Researcher: The target is the thiamine biosynthesis protein ThiS from Bacteroidota: MELTINHTTKTFEVLPDNLEALMAMEIPGKKKGIAVALNNRIIPLSDWAETTLKDKDSVLIITATQGG

The starting antibody Fv, numbered sequentially along each chain, is: VH: EVQLVQSGAEVKKPGESLKISCKGSGYSLSDSVVGWVRQMPGKGLEWMGIIAAGEGVTRYSPSFQGQVTISADKSITTAYLQWSSLKASDTAMYYCARLKPLGGVLLPELWGQGTLVTVSS VL: DIVMTQTPLSSPVTLGQPASISCRSSQSVVTRSGYTLLSWLQQRPGQPPRLLIYEASNRLSGVPDRFSGSGAGTDFTLKISRVEAEDVGVYYCMQSLELHYTFGGGTKVEIK

Folding the sequences together gives this model.
Amino acid sequence: MELTINHTTKTFEVLPDNLEALMAMEIPGKKKGIAVALNNRIIPLSDWAETTLKDKDSVLIITATQGG
Amino acid sequence: EVQLVQSGAEVKKPGESLKISCKGSGYSLSDSVVGWVRQMPGKGLEWMGIIAAGEGVTRYSPSFQGQVTISADKSITTAYLQWSSLKASDTAMYYCARLKPLGGVLLPELWGQGTLVTVSS
Amino acid sequence: DIVMTQTPLSSPVTLGQPASISCRSSQSVVTRSGYTLLSWLQQRPGQPPRLLIYEASNRLSGVPDRFSGSGAGTDFTLKISRVEAEDVGVYYCMQSLELHYTFGGGTKVEIK
């Protein structure tokens, strides 16, 4: 099973249960300053746990912090 | 203070190339997302695309895919918008904006002053 | 693409009187958990755009409270309770549900 994450294909024996599980694998411990799009649609943090993943889904993980 | 400073106005002929810049002042773009917006003379705003400068990830609006290139330099201090061959219909004001996480999405909070591009024979 | 349609095209207003701007999206801009991904921008003459309101009704810091946003689903409204001279400009709605954001066509607020 495959996901495209930031334009790079990543292979999984079994897909993570949801976007929350994927994000915990990809960026453990960090949730601030992160925007996520699934198949070009923005998924807010409060929706991650209820967002399932399918083979060949395209995920964009974008870090955006302020100032500094 | 954090600011976005864009390169100066351009007067070009059809077929010429152009690269305009958007530079962060007082910070690095490495943790920033920069969007580009076109405004044709007397018209509304059009979203062109974004770059997540640290990740090097770009996403274009469909009508701009393949028409322009959005990039950032290796120091992640400057974002660029680039044409390989300008057309008269590219005459417009071009804005860059830094996107900020608001309400769980990325929104253009900080704007550059704009770069006027005039393409005429 | 999510099409954003604004009315009116122009809103001439007497100083101190209210203005109301409508925006309709071609599909719902509300997420499953109820986030409304609708924003309002102001562009004063000769200036870059300025984000005023996000999530339909949340004012950014420094935006006067005479600006208020409302609406749900596909129908949204920006109100200026008492128009001041500095409010002259073009107002745009913008959807951010799809990553290639789209704007309404703009509503010009002017003093008559």
């Amino acid at each position: 099973m495959e996901l495209t994450i930031n334009h790079t294909t990543k292979t999984f024996e079994v897909l993570p249960d949801n976007l929350e599980a994927l994000m915990a694998m990809e960026i453990p411990g960090k949730k601030k300053g992160i925007a996520v799009a699934l198949n070009n649609r923005i998924i807010p943090l409060s929706d991650w746990a209820e967002t399932t993943l399918k083979d060949k889904d395209s995920v964009l993980i974008i870090t955006a912090t302020q100032g500094g | 203070e954090v600011q976005l400073v864009q390169s100066g106005a351009e007067v070009k002929k059809p077929g010429e190339s152009l690269k305009i810049s958007c530079k962060g002042s007082g910070y690095s773009l490495s943790d920033s997302v920069v969007g580009w917006v076109r405004q044709m003379p007397g018209k509304g705003l059009e979203w062109m695309g974004i770059i997540a400068a640290g990740e090097g990830v770009t996403r274009y609006s469909p009508s701009f895919q393949g028409q322009v290139t959005i990039s950032a330099d290796k120091s992640i201090t400057t974002a660029y918008l680039q044409w390989s061959s300008l057309k008269a219909s590219d005459t417009a004001m071009y804005y860059c904006a830094r996107l900020k996480p608001l309400g769980g999405v990325l929104l253009p909070e900080l704007w550059g002053q704009g770069t006027l591009v005039t393409v005429s024979s | 693409d999510i099409v954003m349609t604004q009315t009116p095209l122009s809103s001439p207003v007497t100083l101190g009187q209210p203005a109301s701007i409508s925006c309709r999206s071609s599909q719902s801009v509300v997420t499953r958990s109820g986030y409304t991904l609708l924003s309002w921008l102001q562009q004063r003459p000769g200036q870059p755009p300025r984000l005023l309101i996000y999530e339909a009704s949340n004012r950014l810091s420094g935006v006067p409270d005479r600006f208020s946003g409302s609406g749900a689903g596909t129908d949204f409204t920006l109100k200026i309770s008492r128009v001041e001279a500095e409010d002259v400009g073009v107002y745009y709605c913008m959807q951010s549900l799809e990553l290639h954001y789209t704007f309404g066509g703009g509503t010009k607020v002017e003093i008559k």

Every structure and binding effect here is computed, not measured.

What does H:p.Asp31Asn do in CDR-H1 of the heavy chain? The aspartate rests against target Thr65, and their backbones share a hydrogen bond.

Modeller: The replacement is predicted to be tolerated, without a gain, so the starting design remains the baseline. Asparagine keeps the hydrogen bond but loses the packing, and H:Ala52 and H:Val57 lose contact with target Ile62 and His7, respectively. A bond between backbones probably depends little on which of these similar side chains is present.

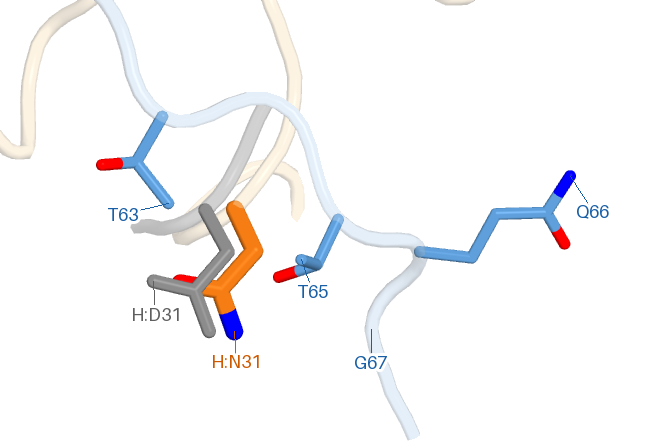
H:p.Asp31Asn near target Thr63, Thr65, Gln66 and Gly67, with the old side chain gray, the new one orange and target residues blue. Each close-up shows one of several predicted models, with close polar atoms joined by dashes; the text goes by what most predictions agree on, which may be fewer bonds.

Researcher: What about H:p.Glu55Tyr together with L:p.Leu99Thr in the light chain? The CDR-H2 glutamate hydrogen-bonds to the backbone and side chain of target Thr63. The CDR-L3 leucine lies against target Asn40, bonding backbone to backbone.

Modeller: The pair is predicted to be damaging, and the variant cannot be placed reliably on the target. Losing the carboxylate that accepts bonds from target Thr63 is a plausible cause, but the two effects cannot be separated.

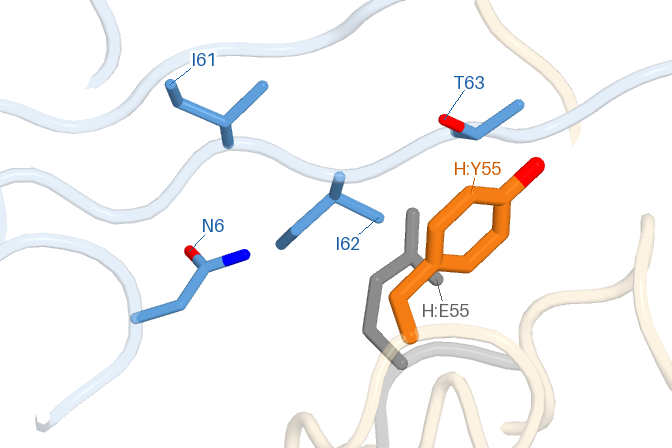
H:p.Glu55Tyr overlaid on the earlier design's pose, with target Asn6, Ile61, Ile62 and Thr63.

Researcher: In CDR-H3, H:Val105 sits against target Ile42. How does H:p.Val105Gln fare?

Modeller: It is predicted to be neutral, so valine stays. Glutamine finds no lasting partner, and elsewhere the packing changes in both directions. The valine's hydrophobic contact seems dispensable in this baseline.

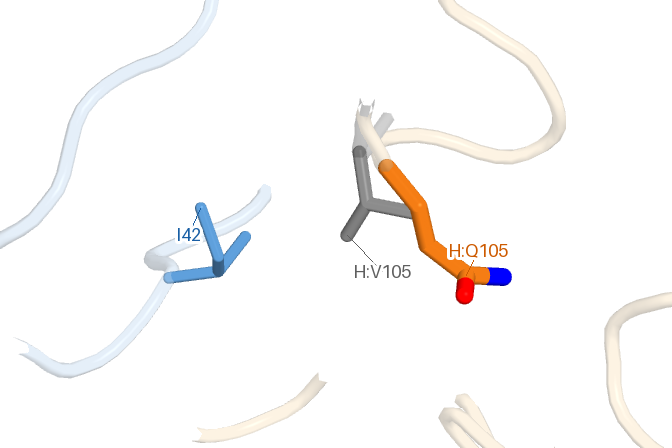
H:p.Val105Gln beside target Ile42.

Researcher: And L:p.Leu37Glu, where the CDR-L1 leucine only grazes target Ile42?

Modeller: That is predicted to be damaging. No dependable binding arrangement emerges, so contacts cannot settle why. A charge near the nonpolar target Ile42 and Pro44 may lose its surrounding water without gaining a partner.

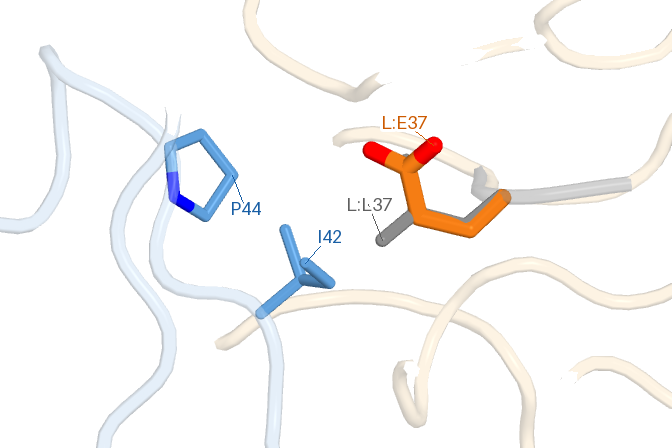
L:p.Leu37Glu overlaid on the earlier design's pose, with target Ile42 and Pro44.

Researcher: H:Gly103 in CDR-H3 has no consistent contact with the target. What follows from H:p.Gly103Tyr?

Modeller: This variant is predicted to be advantageous and becomes the baseline. Tyrosine brushes target Pro44 and Leu45, while the backbone of H:Thr58 loses its bond to target His7. Such light contacts hardly explain the gain, though replacing a flexible glycine may steady the loop.

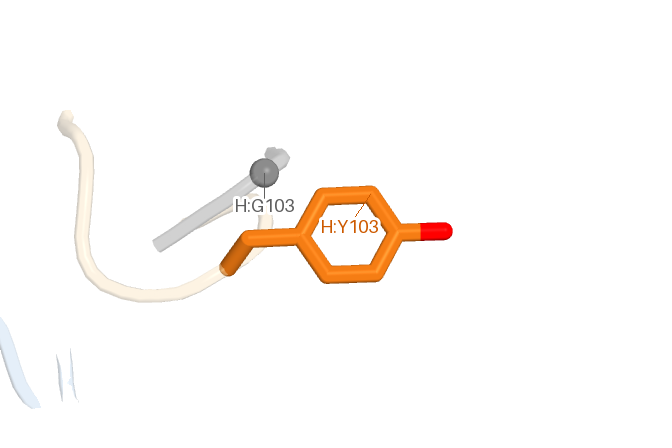
H:p.Gly103Tyr, with no target residue near enough to be drawn.

Researcher: What happens with L:p.Ser96Leu and L:p.Glu98Gln in CDR-L3? The serine lightly touches target Ile42, and the glutamate skims target Asn40 and Arg41.

Modeller: Together they are predicted to be advantageous, and both carry forward. Neither new residue holds a stable contact. The binder shifts, and packing is lost from H:Ala52 and H:Glu55 to target Ile62, and from L:Leu97 to target Arg41. The contacts do not explain the improvement, and neither replacement can take the credit alone.

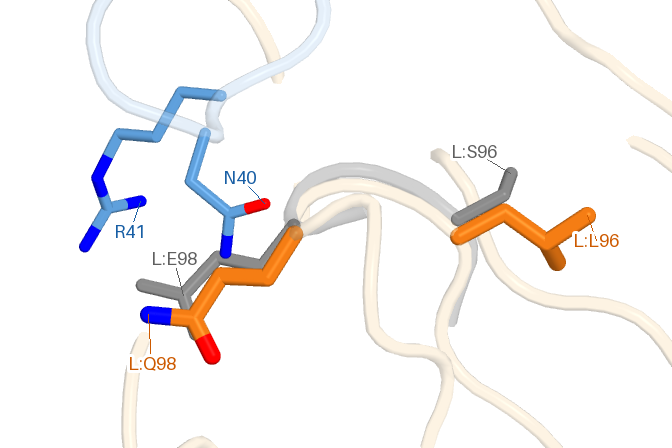
L:p.Glu98Gln and L:p.Ser96Leu with target Asn40 and Arg41.

Researcher: H:p.Leu29Ile changes a CDR-H1 residue with no regular target partner. Does it matter?

Modeller: It is predicted to be tolerated, leaving the baseline unchanged. Isoleucine also lacks a partner, although the binder moves so that H:Ala52 and H:Glu55 meet target Ile62 and H:Arg59 bonds to target His7. Exchanging similar hydrophobic residues outside the contact surface probably costs little.

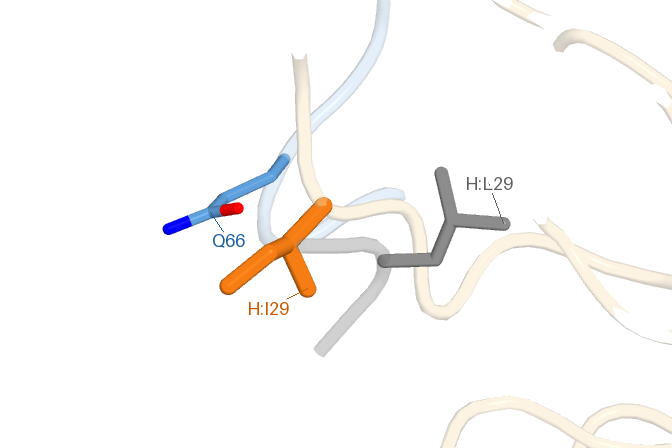
H:p.Leu29Ile with target Gln66.

Researcher: Neither H:Ala52 in CDR-H2 nor L:Ser33 in CDR-L1 steadily engages the target in this baseline. What about H:p.Ala52Tyr with L:p.Ser33Phe?

Modeller: The combination is predicted to be damaging. In a shifted pose, tyrosine meets target Ala35 and Ile42, and phenylalanine meets target Thr4. One or both rings may push the binder out of a better arrangement that the small residues allow.

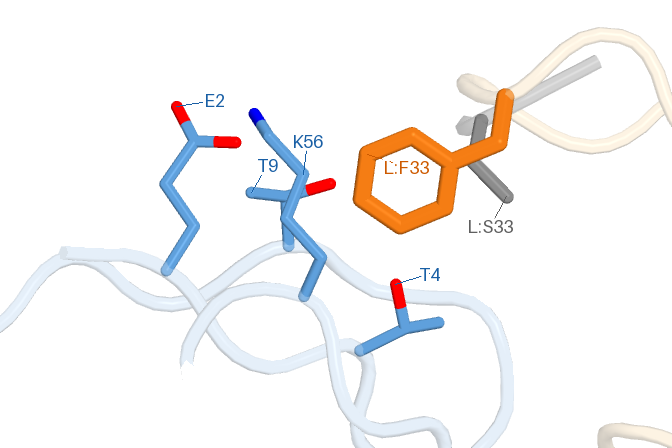
L:p.Ser33Phe with target Glu2, Thr4, Thr9 and Lys56, the old binder overlaid on the new pose.

Researcher: L:Leu99 now makes only glancing contact with target Ile62. What does L:p.Leu99Phe do?

Modeller: Phenylalanine is predicted to be severely damaging. Yet it contacts target Asn40, Ile42, Leu60 and Ile62, with a backbone bond to that asparagine. The binder shifts, and H:Glu55 and H:Tyr103 also gain contacts. These gains do not explain the result. The rigid ring may fit only at the cost of strain, so touching more of the target need not help.

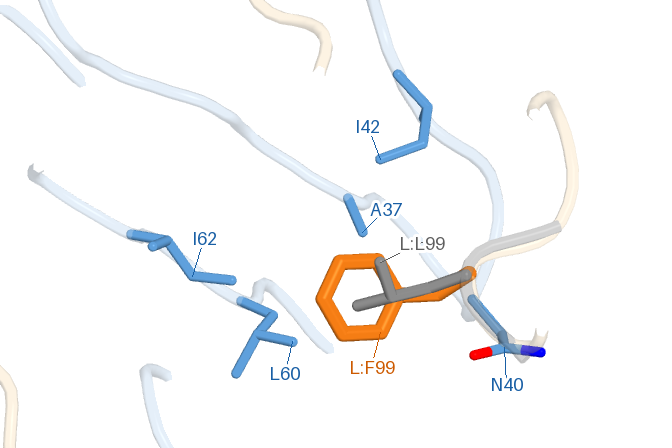
L:p.Leu99Phe among target Ala37, Asn40, Ile42, Leu60 and Ile62.

Researcher: And H:p.Arg98Tyr, at the base of CDR-H3, where arginine has no persistent target contact?

Modeller: The predicted effect is neutral, and arginine stays. Tyrosine just reaches target Gln66, while a shift brings H:Ala52 against target Ile62 and H:Glu55 against target Thr63. The position is probably too peripheral for the ring to add much.

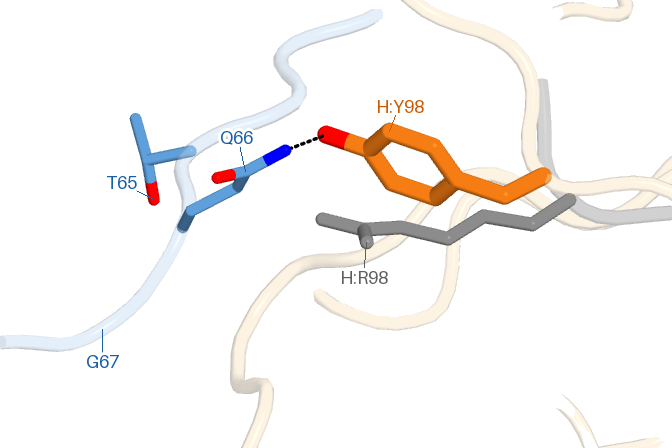
H:p.Arg98Tyr with target Thr65, Gln66 and Gly67.

Researcher: L:Tyr101 in CDR-L3 also lacks a settled contact. What comes of removing its hydroxyl with L:p.Tyr101Phe?

Modeller: The replacement is predicted to be advantageous and joins the baseline. Phenylalanine settles against target Ile42. As the pose adjusts, H:Asp31, H:Ala52 and H:Pro101 gain packing with target Thr65, Ile62 and Ile34, respectively. Without a hydroxyl needing water or a bonding partner, the ring probably suits this hydrophobic spot better.

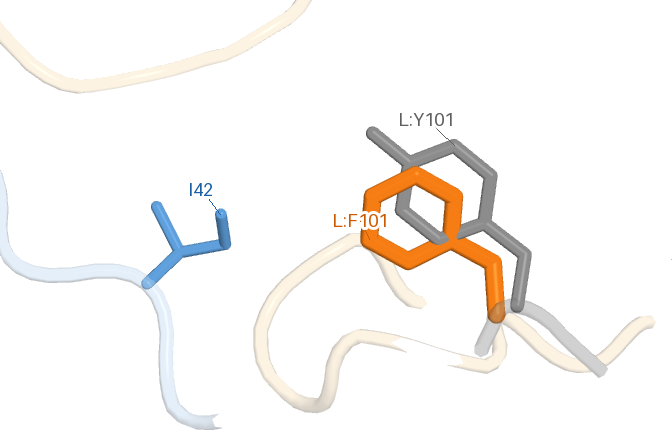
L:p.Tyr101Phe beside target Ile42.

Researcher: H:Leu106 in CDR-H3 leans on target Ala35. How does H:p.Leu106Tyr compare?

Modeller: It is predicted to be strongly damaging. Tyrosine keeps that contact and adds target Ile62, but H:Pro101 loses target Ile34 and Ala35, and H:Leu102 loses target Lys32. The larger side chain likely wedges the neighbouring part of the loop away from the target's strand.

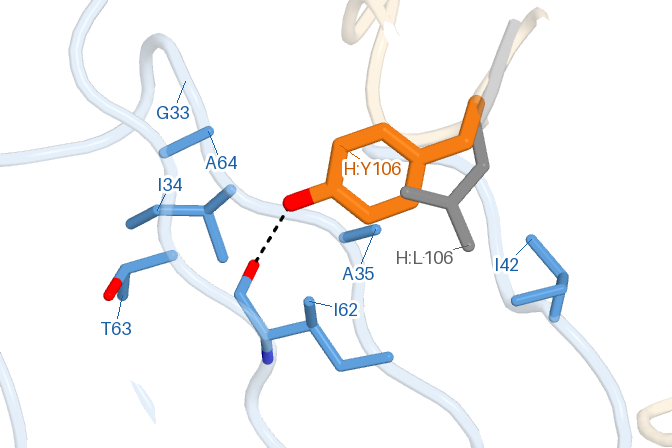
H:p.Leu106Tyr with target Gly33, Ile34, Ala35, Ile42, Ile62, Thr63 and Ala64.

Researcher: In this baseline L:Leu99 again lies against target Asn40, with their backbones bonded. What about L:p.Leu99Tyr?

Modeller: Leucine stays, because tyrosine is predicted to be damaging. It preserves those interactions, but H:Arg59 loses its hydrogen bond to target Asn40. Taken with the phenylalanine variant, this suggests that an aromatic ring is too bulky here and disturbs its surroundings.

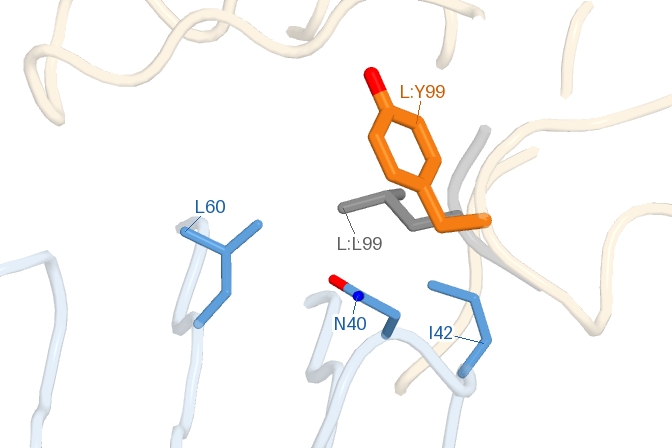
L:p.Leu99Tyr with target Asn40, Ile42 and Leu60.

Researcher: L:Arg32 in CDR-L1 contacts target Glu50 and bonds through its backbone to target Asp47. What does L:p.Arg32Pro bring?

Modeller: Proline is predicted to be advantageous and is carried forward. It only brushes target Asp47, and L:Leu37 loses its packing with target Ile42, so the contacts do not account for the gain. Proline restricts the backbone and may hold the loop in a shape suited to binding.

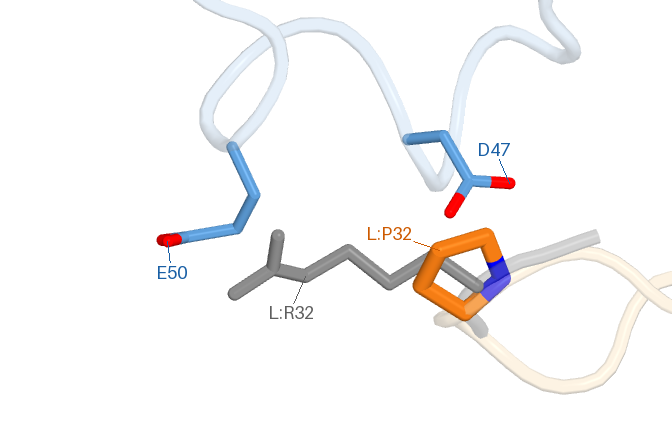
L:p.Arg32Pro with target Asp47 and Glu50.

Researcher: H:Tyr103 now lies against target Lys31, Lys32 and Leu45, and its backbone bonds to those of target Lys32, Ile34 and Leu45. What happens on reverting it with H:p.Tyr103Gly?

Modeller: The reversion is predicted to be damaging. Glycine retains only the bond to target Leu45, and H:Leu102 loses its contact with target Lys32. This agrees with the earlier gain from tyrosine. Its ring probably covers the nonpolar lysine stems and the leucine, while its less flexible backbone stays aligned for hydrogen bonding.

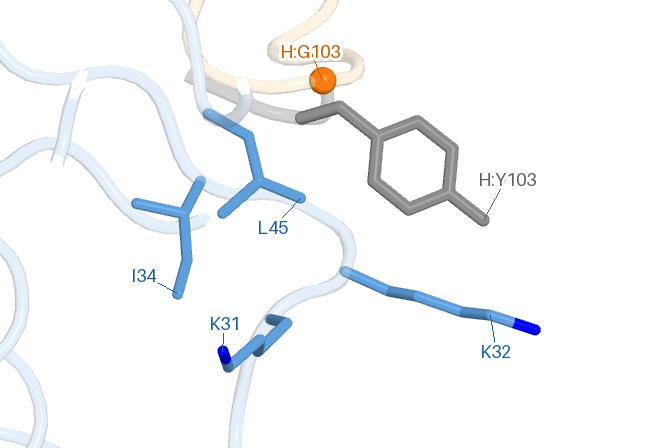
H:p.Tyr103Gly with target Lys31, Lys32, Ile34 and Leu45.

Researcher: What about H:p.Glu55Phe with L:p.Pro32Asn? The glutamate touches target Asn6 and Ile62 and hydrogen-bonds to target Thr63, while the proline grazes target Asp47.

Modeller: This variant is predicted to be damaging. Phenylalanine contacts target Asn6, Ile27, Ile61 and Thr63 but loses the hydrogen bonds. Asparagine grazes target Asp47 as proline does, and L:Ser33 loses its packing with target Ser46. Lost polar bonds, a looser CDR-L1 or both could be responsible.

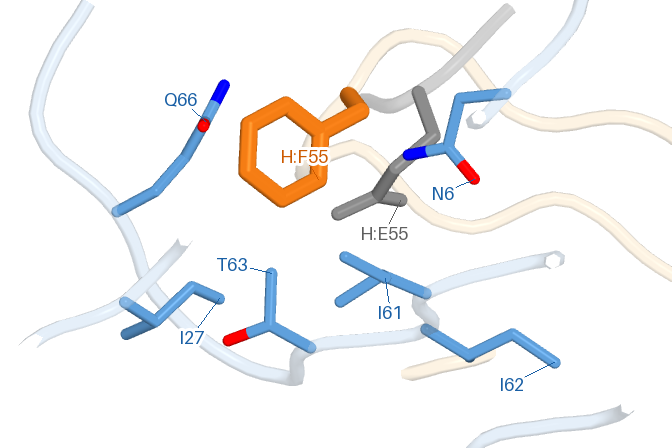
H:p.Glu55Phe with target Asn6, Ile27, Ile61, Ile62, Thr63 and Gln66.

Researcher: Which design comes out best overall?

Modeller: The one carrying H:p.Gly103Tyr, L:p.Arg32Pro, L:p.Ser96Leu, L:p.Glu98Gln and L:p.Tyr101Phe. It is predicted to be far better than the start, with a confidently modelled interface. Its sequence is: VH: EVQLVQSGAEVKKPGESLKISCKGSGYSLSDSVVGWVRQMPGKGLEWMGIIAAGEGVTRYSPSFQGQVTISADKSITTAYLQWSSLKASDTAMYYCARLKPLYGVLLPELWGQGTLVTVSS VL: DIVMTQTPLSSPVTLGQPASISCRSSQSVVTPSGYTLLSWLQQRPGQPPRLLIYEASNRLSGVPDRFSGSGAGTDFTLKISRVEAEDVGVYYCMQLLQLHFTFGGGTKVEIK

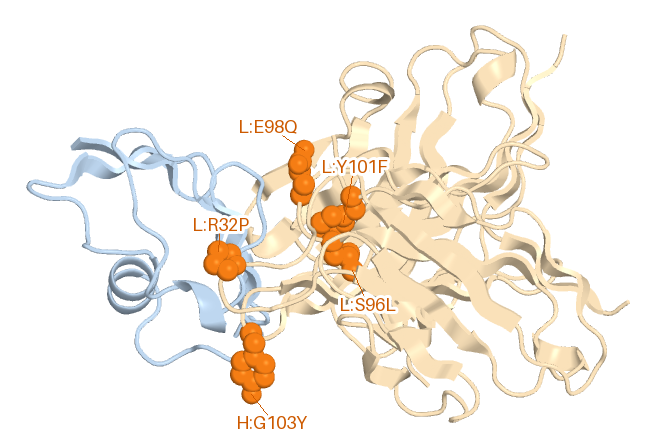
The whole final complex, with the target pale blue, the binder pale orange and side chains that differ from the start as orange spheres.

Researcher: What does this target want from a binder?

Modeller: The predictions favor hydrophobic cover for target Ala35, Ile42, Pro44 and Ile62, bordered by hydrogen bonds. In CDR-H3, the backbone from H:Leu102 to H:Gly104 pairs with target Lys32, Ile34, Val36 and Leu45, with tyrosine preferred over glycine at H:103. In CDR-L3, the backbones of L:Leu97 and L:Leu99 pair with target Ile42 and Asn40, and a ring without a hydroxyl is favored at L:101.

Around this core, the small polar L:Thr31 and L:Ser33 bond to target Asp47, with proline favored between them. H:Arg59 bonds to target Asn40, and H:Glu55 to target Thr63. The case for keeping H:Glu55, small residues at H:52 and L:33, and L:Leu96 with L:Gln98 is less certain, because those positions change only in paired replacements.

The predictions argue against aromatic rings in place of L:Leu99, tyrosine in place of H:Leu106 and a negative charge at L:37. They favor leucine at all three, apparently because a side chain that leaves the surrounding loops well seated is worth more than one that simply touches more of the target.